The target is a YpoC family protein from Neobacillus.

Target sequence: MNNRGEAVAAILAEWEGIQKQLAPLFRARDSKNTKKWMERGINLYLQFLYLTNHETYPPINRKRYDQFLFKPVNLEERIEFIKSRPEFYPSYRQLTELMNEQEKQFAKSNIKKKSSRQ

Starting nanobody, numbered sequentially like the target: EVQLVESGGGLVQPGGSLRLSCAASGRTDSINAMAWFRQAPGQEREFVAGIGWISGYTLYADSVRGRFTNSRDNSKNTLYLQMNSLRAEDTAVYYCAAIDLGRGLSGRSTEQYDYWGQGTLVTVSS

All structures and effects on binding described here are computed predictions, not measurements.

## Mutant 1

What does Y57->N/R103->L, in the binder's CDR2 and CDR3, do to the starting design? Predicted affinity decreases. An aromatic ring and a positive charge are removed, but neither design docks convincingly, so no contact explains the loss.

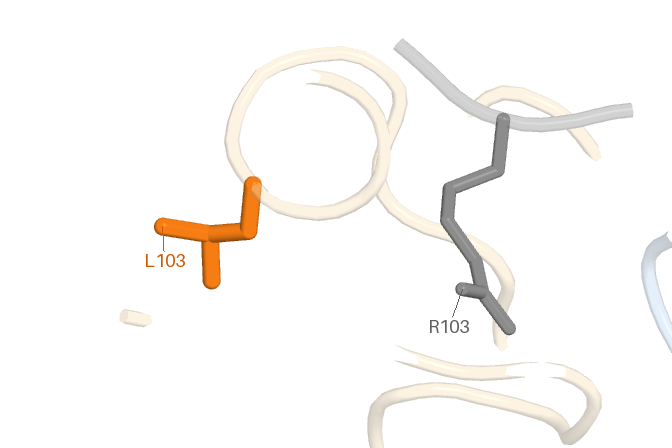
R103->L, with the old binder laid onto the new pose and no target residue near enough to draw; close-ups show old side chains gray, new ones orange and target residues blue. Only one of the repeated predictions is pictured each time, with dashes for its possible hydrogen bonds; the description keeps to bonds found in a majority of the models.

## Mutant 2

How does G104->F in CDR3 fare? Predicted affinity stays about the same. The new ring rests against target Q47 and Y57, whereas the starting design has no reliable pose. These contacts bring no clear advantage, so glycine stays.

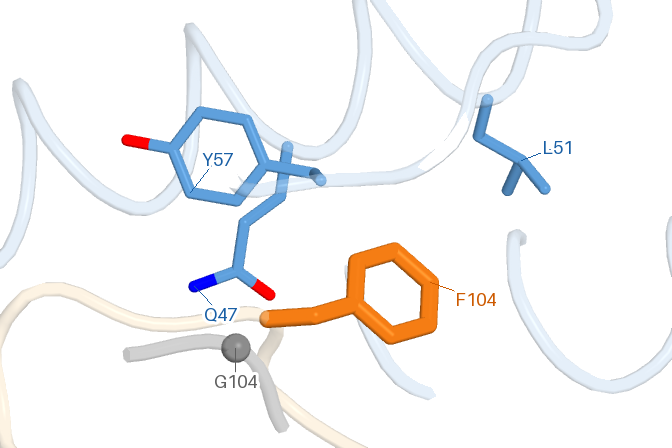
G104->F with target Q47, L51 and Y57.

## Mutant 3

What about G104->R at the same position? It comes out behind the starting design in the prediction. With either glycine or the long, charged arginine, the binder's placement is uncertain, leaving the cause unclear.

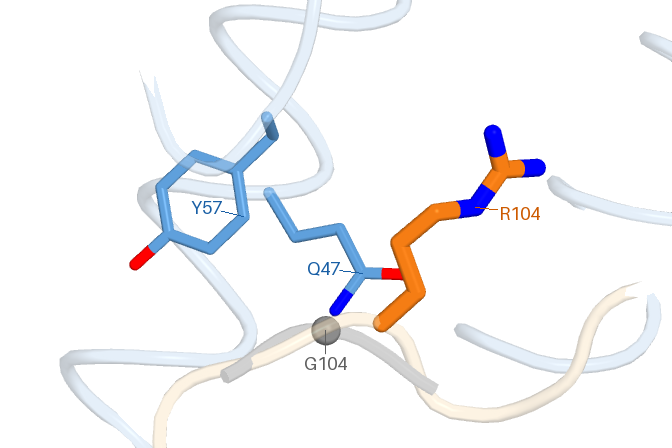
G104->R with target Q47 and Y57.

## Mutant 4

Does L59->R in CDR2 make a difference? The prediction is essentially unchanged. Trading a hydrophobic side chain for a positive one still yields no dependable pose, and the mutation is dropped.

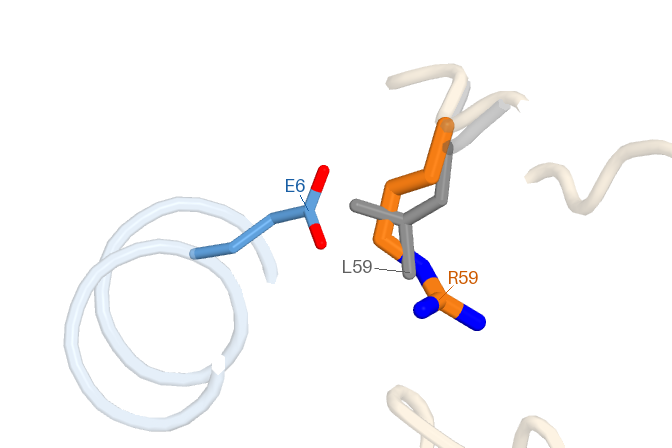
L59->R with target E6.

## Mutant 5

What follows from I54->V, which trims a methylene group from CDR2? Predicted affinity increases, making this the best design so far. A definite pose emerges: V54 packs against target E14, G17, I18, W37 and R40, and its backbone hydrogen-bonds to E14. The smaller branched side chain may fit this helical surface more easily.

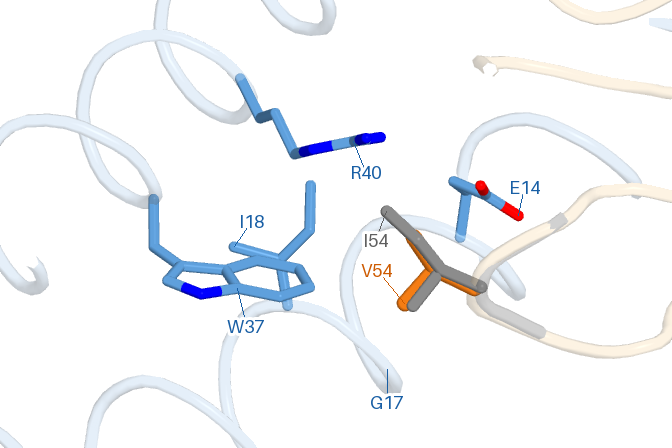
I54->V with target E14, G17, I18, W37 and R40.

## Mutant 6

With V54 in place, how does L101->I/R103->Q/G104->H in CDR3 compare? It comes out behind in the prediction. I101 lies against target R40, as leucine does. Q103 forms a backbone hydrogen bond to Q47 but lacks arginine's packing on P58. H104 hydrogen-bonds to the backbone of target Y57, where glycine only grazes Q47 and P58. The lost packing may outweigh the new bonds, though no mutation is isolated.

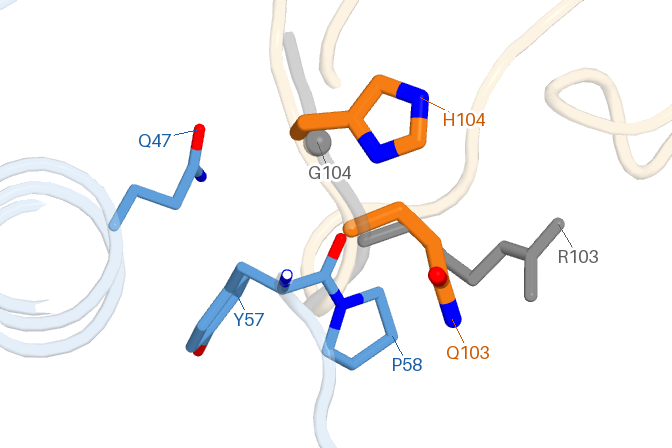
R103->Q/G104->H with target Q47, Y57 and P58.

## Mutant 7

What happens with S55->R/G104->T, in CDR2 and CDR3? Predicted affinity decreases sharply, and the pose becomes unreliable. Binder S55 normally sits against target A13 and E14, hydrogen-bonding to E14 through both side chain and backbone, while G104 makes only glancing contact. Arginine may be too large for serine's place, although threonine could also contribute.

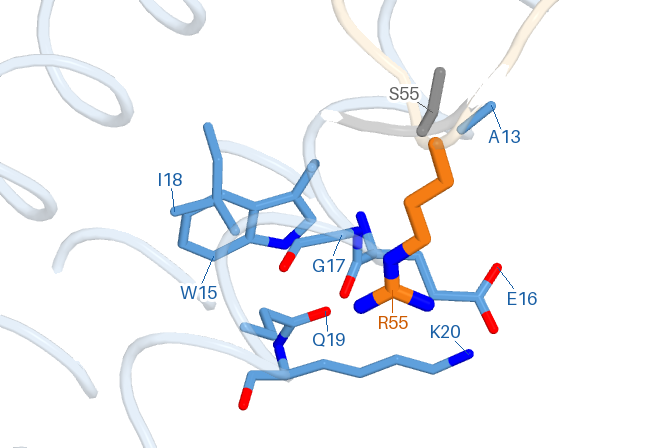
S55->R laid onto the earlier design's pose, with target residues including A13, G17 and I18.

## Mutant 8

How does the CDR2 pair G52->T/Y57->F perform? It comes out ahead in the prediction and becomes the best design so far. T52 hydrogen-bonds to target E14, which glycine hardly reaches, although binder S55 stops packing on E14. F57 covers target A9, A10 and A13 just as tyrosine does, and these alanines have no evident need for a hydroxyl. The added bond is a plausible cause, but the two mutations are not separated.

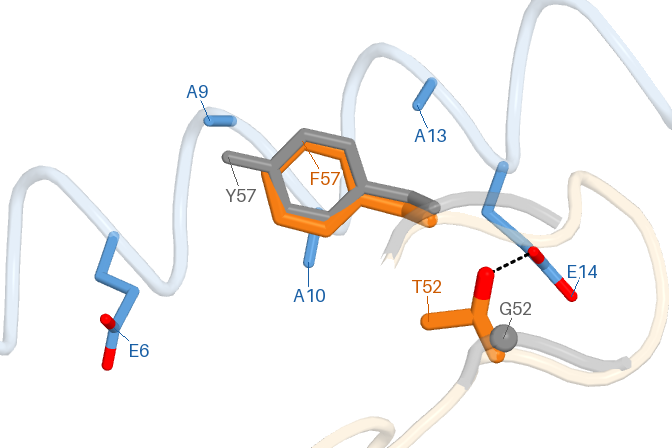
G52->T/Y57->F with target E6, A9, A10, A13 and E14.

## Mutant 9

What is the effect of G102->V/R103->W in CDR3? Predicted affinity decreases. In the best design so far, R103 packs on target P58 and makes a backbone hydrogen bond to Q47; tryptophan merely brushes target Y57. Position 102 stays peripheral, grazing N43 and Y57 instead of Y57 and P58. Losing arginine's contacts may be the cost, or valine may restrict the loop.

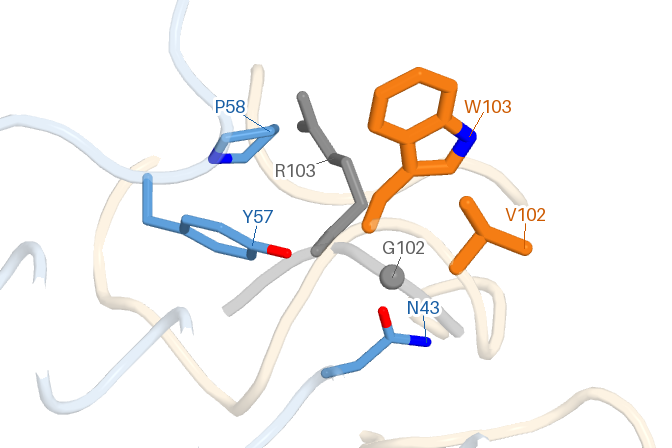
G102->V/R103->W with target N43, Y57 and P58.

## Mutant 10

How does F57->I in the binder's CDR2 turn out? It falls far behind in the prediction. Isoleucine keeps target A10 and A13 but misses A9. Binder S55 regains packing on E14, yet target E6 loses both its packing with L59 and its salt bridge with R108. A broad ring seems to cover the alanines better and may help position neighbouring binder residues.

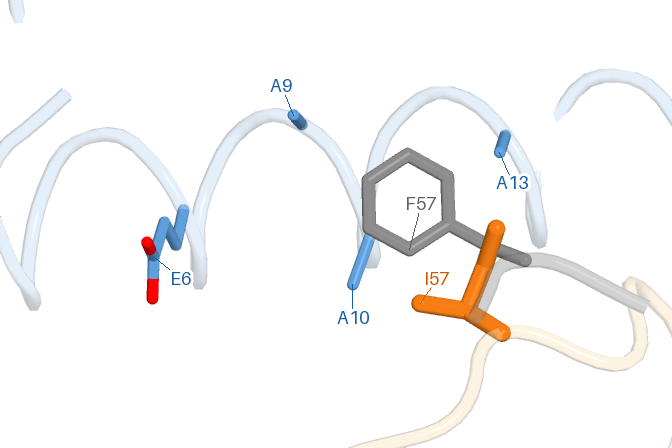
F57->I with target E6, A9, A10 and A13.

## Mutant 11

What does I31->D/L59->N, in CDR1 and CDR2, bring? A large decrease in predicted affinity, with no trustworthy pose. Before the change, the I31 backbone hydrogen-bonds to target R40 and L59 packs against E6. Both hydrophobic side chains become polar, and either change could unsettle the interface or the binder's own loops.

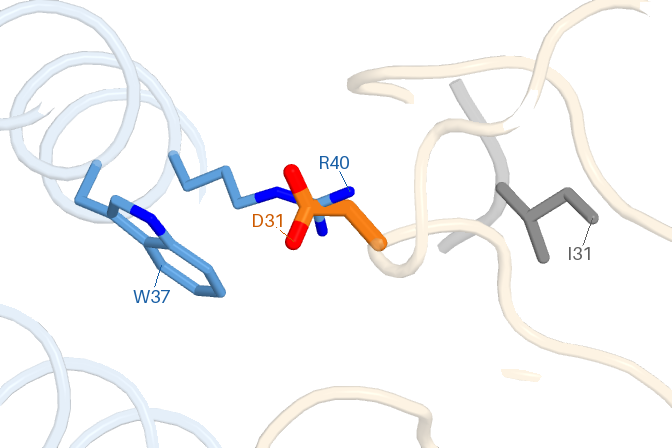
I31->D laid onto the earlier design's pose, with target W37 and R40.

## Mutant 12

What does S55->I in CDR2 do alone? Predicted affinity drops steeply, and the binder no longer docks convincingly. Isoleucine cannot supply serine's side-chain hydrogen bond to target E14 and adds bulk beside A13. Together with mutant 7, this suggests that the position needs a small polar residue.

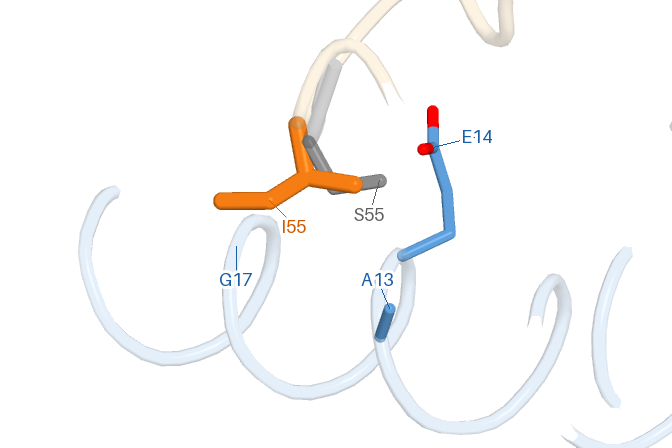
S55->I with target A13, E14 and G17.

## Mutant 13

How does G107->F in CDR3 compare? Predicted affinity increases, and this is now the best design so far. Glycine has no lasting contact with the target, whereas phenylalanine packs on A10, and binder T52 now reaches A10 too. The ring probably helps by covering more of the hydrophobic alanine patch.

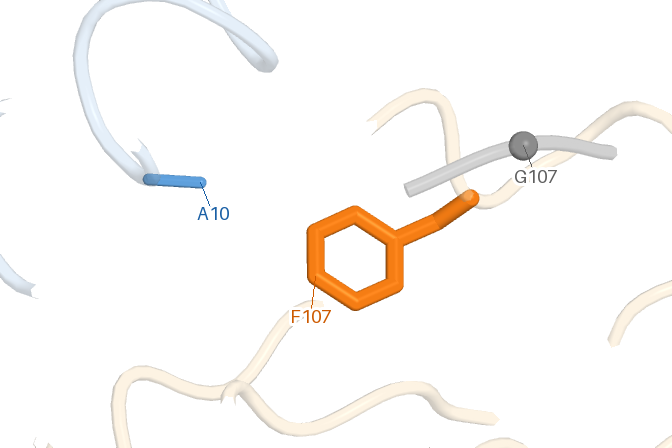
G107->F with target A10.

## Mutant 14

What comes of W53->L/S106->N/D114->A, spanning CDR2 and CDR3? It comes out ahead in the prediction, and all three mutations are carried forward. Their own contacts explain little: L53 skims target E14 as tryptophan does, N106 newly grazes A7, and position 114 still has no persistent contact.

Elsewhere, binder R103 regains its backbone hydrogen bond to Q47 and its packing on P58, and Q112 bonds to the backbone of target Y57. Binder D29 and I31 lose their backbone bonds to R40, and T52 leaves A10. The benefit may be indirect, through better seating of CDR3.

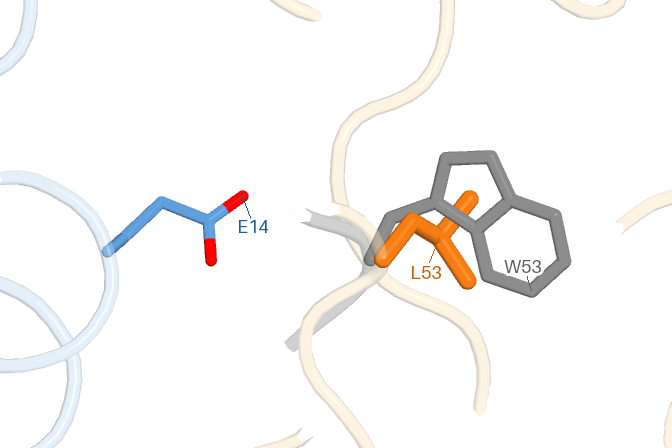
W53->L with target E14.

## Mutant 15

Where does T52->D/L59->T in CDR2 land? Far behind the best design so far in the prediction, without a credible pose. T52 normally packs on and hydrogen-bonds to target E14, so aspartate would probably bring like charges together. Threonine also replaces the leucine resting on target E6, and may share the blame.

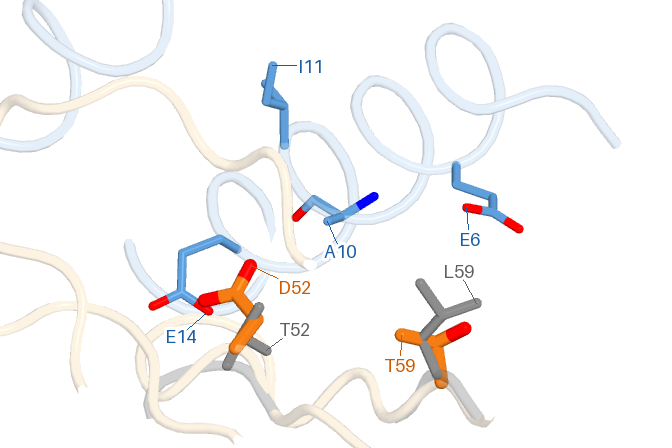
T52->D/L59->T laid onto the earlier design's pose, with target E6, A10, I11 and E14.

## Mutant 16

What results from F57->I/R108->K, in CDR2 and CDR3? Predicted affinity decreases greatly. K108 keeps arginine's salt bridge with target E6, but I57 retains only A13 from the alanine patch. Binder T52 also stops packing on E14, and a new salt bridge from binder D29 to target K36 does not compensate. Given mutant 10, the missing ring is the likelier cause.

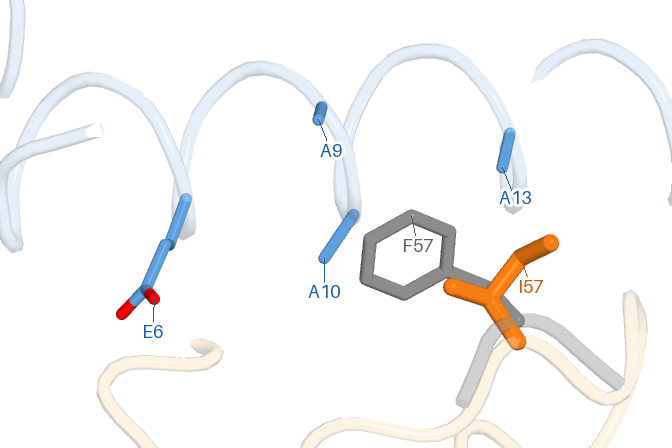
F57->I with target E6, A9, A10 and A13.

## Mutant 17

Does D100->S in CDR3 alter anything? Predicted affinity holds roughly level. Neither side chain keeps a contact with the target, which may explain why removing the charge matters little. Aspartate stays.

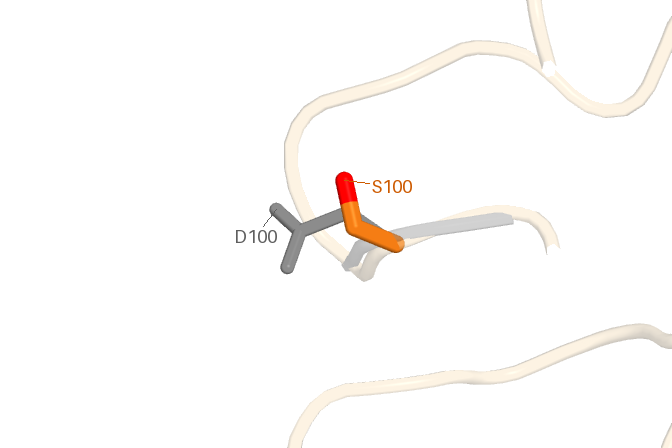
D100->S, with no target residue close enough to draw.

## What the predictions favor

The best design overall is mutant 14, carrying G52->T/W53->L/I54->V/Y57->F/S106->N/G107->F/D114->A. It comes out far ahead of the start in the prediction, with a confidently modelled interface.

Final sequence: EVQLVESGGGLVQPGGSLRLSCAASGRTDSINAMAWFRQAPGQEREFVAGITLVSGFTLYADSVRGRFTNSRDNSKNTLYLQMNSLRAEDTAVYYCAAIDLGRGLNFRSTEQYAYWGQGTLVTVSS

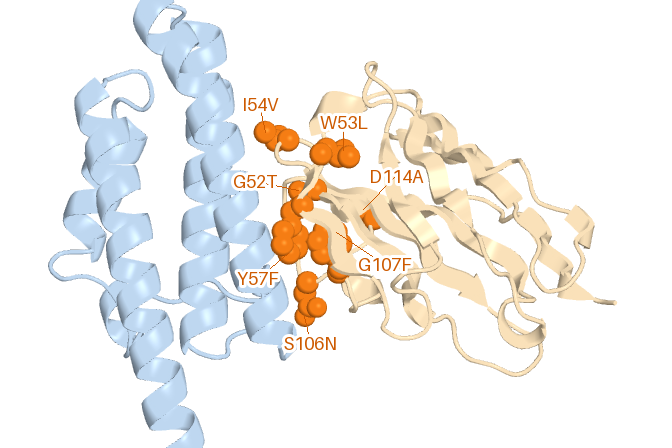
The final complex, with the target pale blue, the binder pale orange and side chains that differ from the start as orange spheres.

The predictions favor compact CDR2 residues around target E14. Binder T52 and S55 offer it hydroxyl hydrogen bonds, while V54 bonds to it through the backbone and fits against G17 and W37. The target's alanines suit aromatic rings, with binder F57 over A9, A10 and A13, and F107 on A10. Target E6 takes hydrophobic packing from L59 and a positive partner at binder position 108.

CDR3 supplies the rest. Binder L101 packs on target R40, L105 on A10, I11 and E14, and R103 on P58. The backbones of R103 and L105 hydrogen-bond to target Q47, and Q112 bonds to the backbone of target Y57.

The clearest things to avoid are bulk at binder position 55 and loss of the ring at 57. With less certainty, because these changes come only in combinations, the predictions also disfavor an acid at 31 or 52, asparagine or threonine at 59, and replacing R103.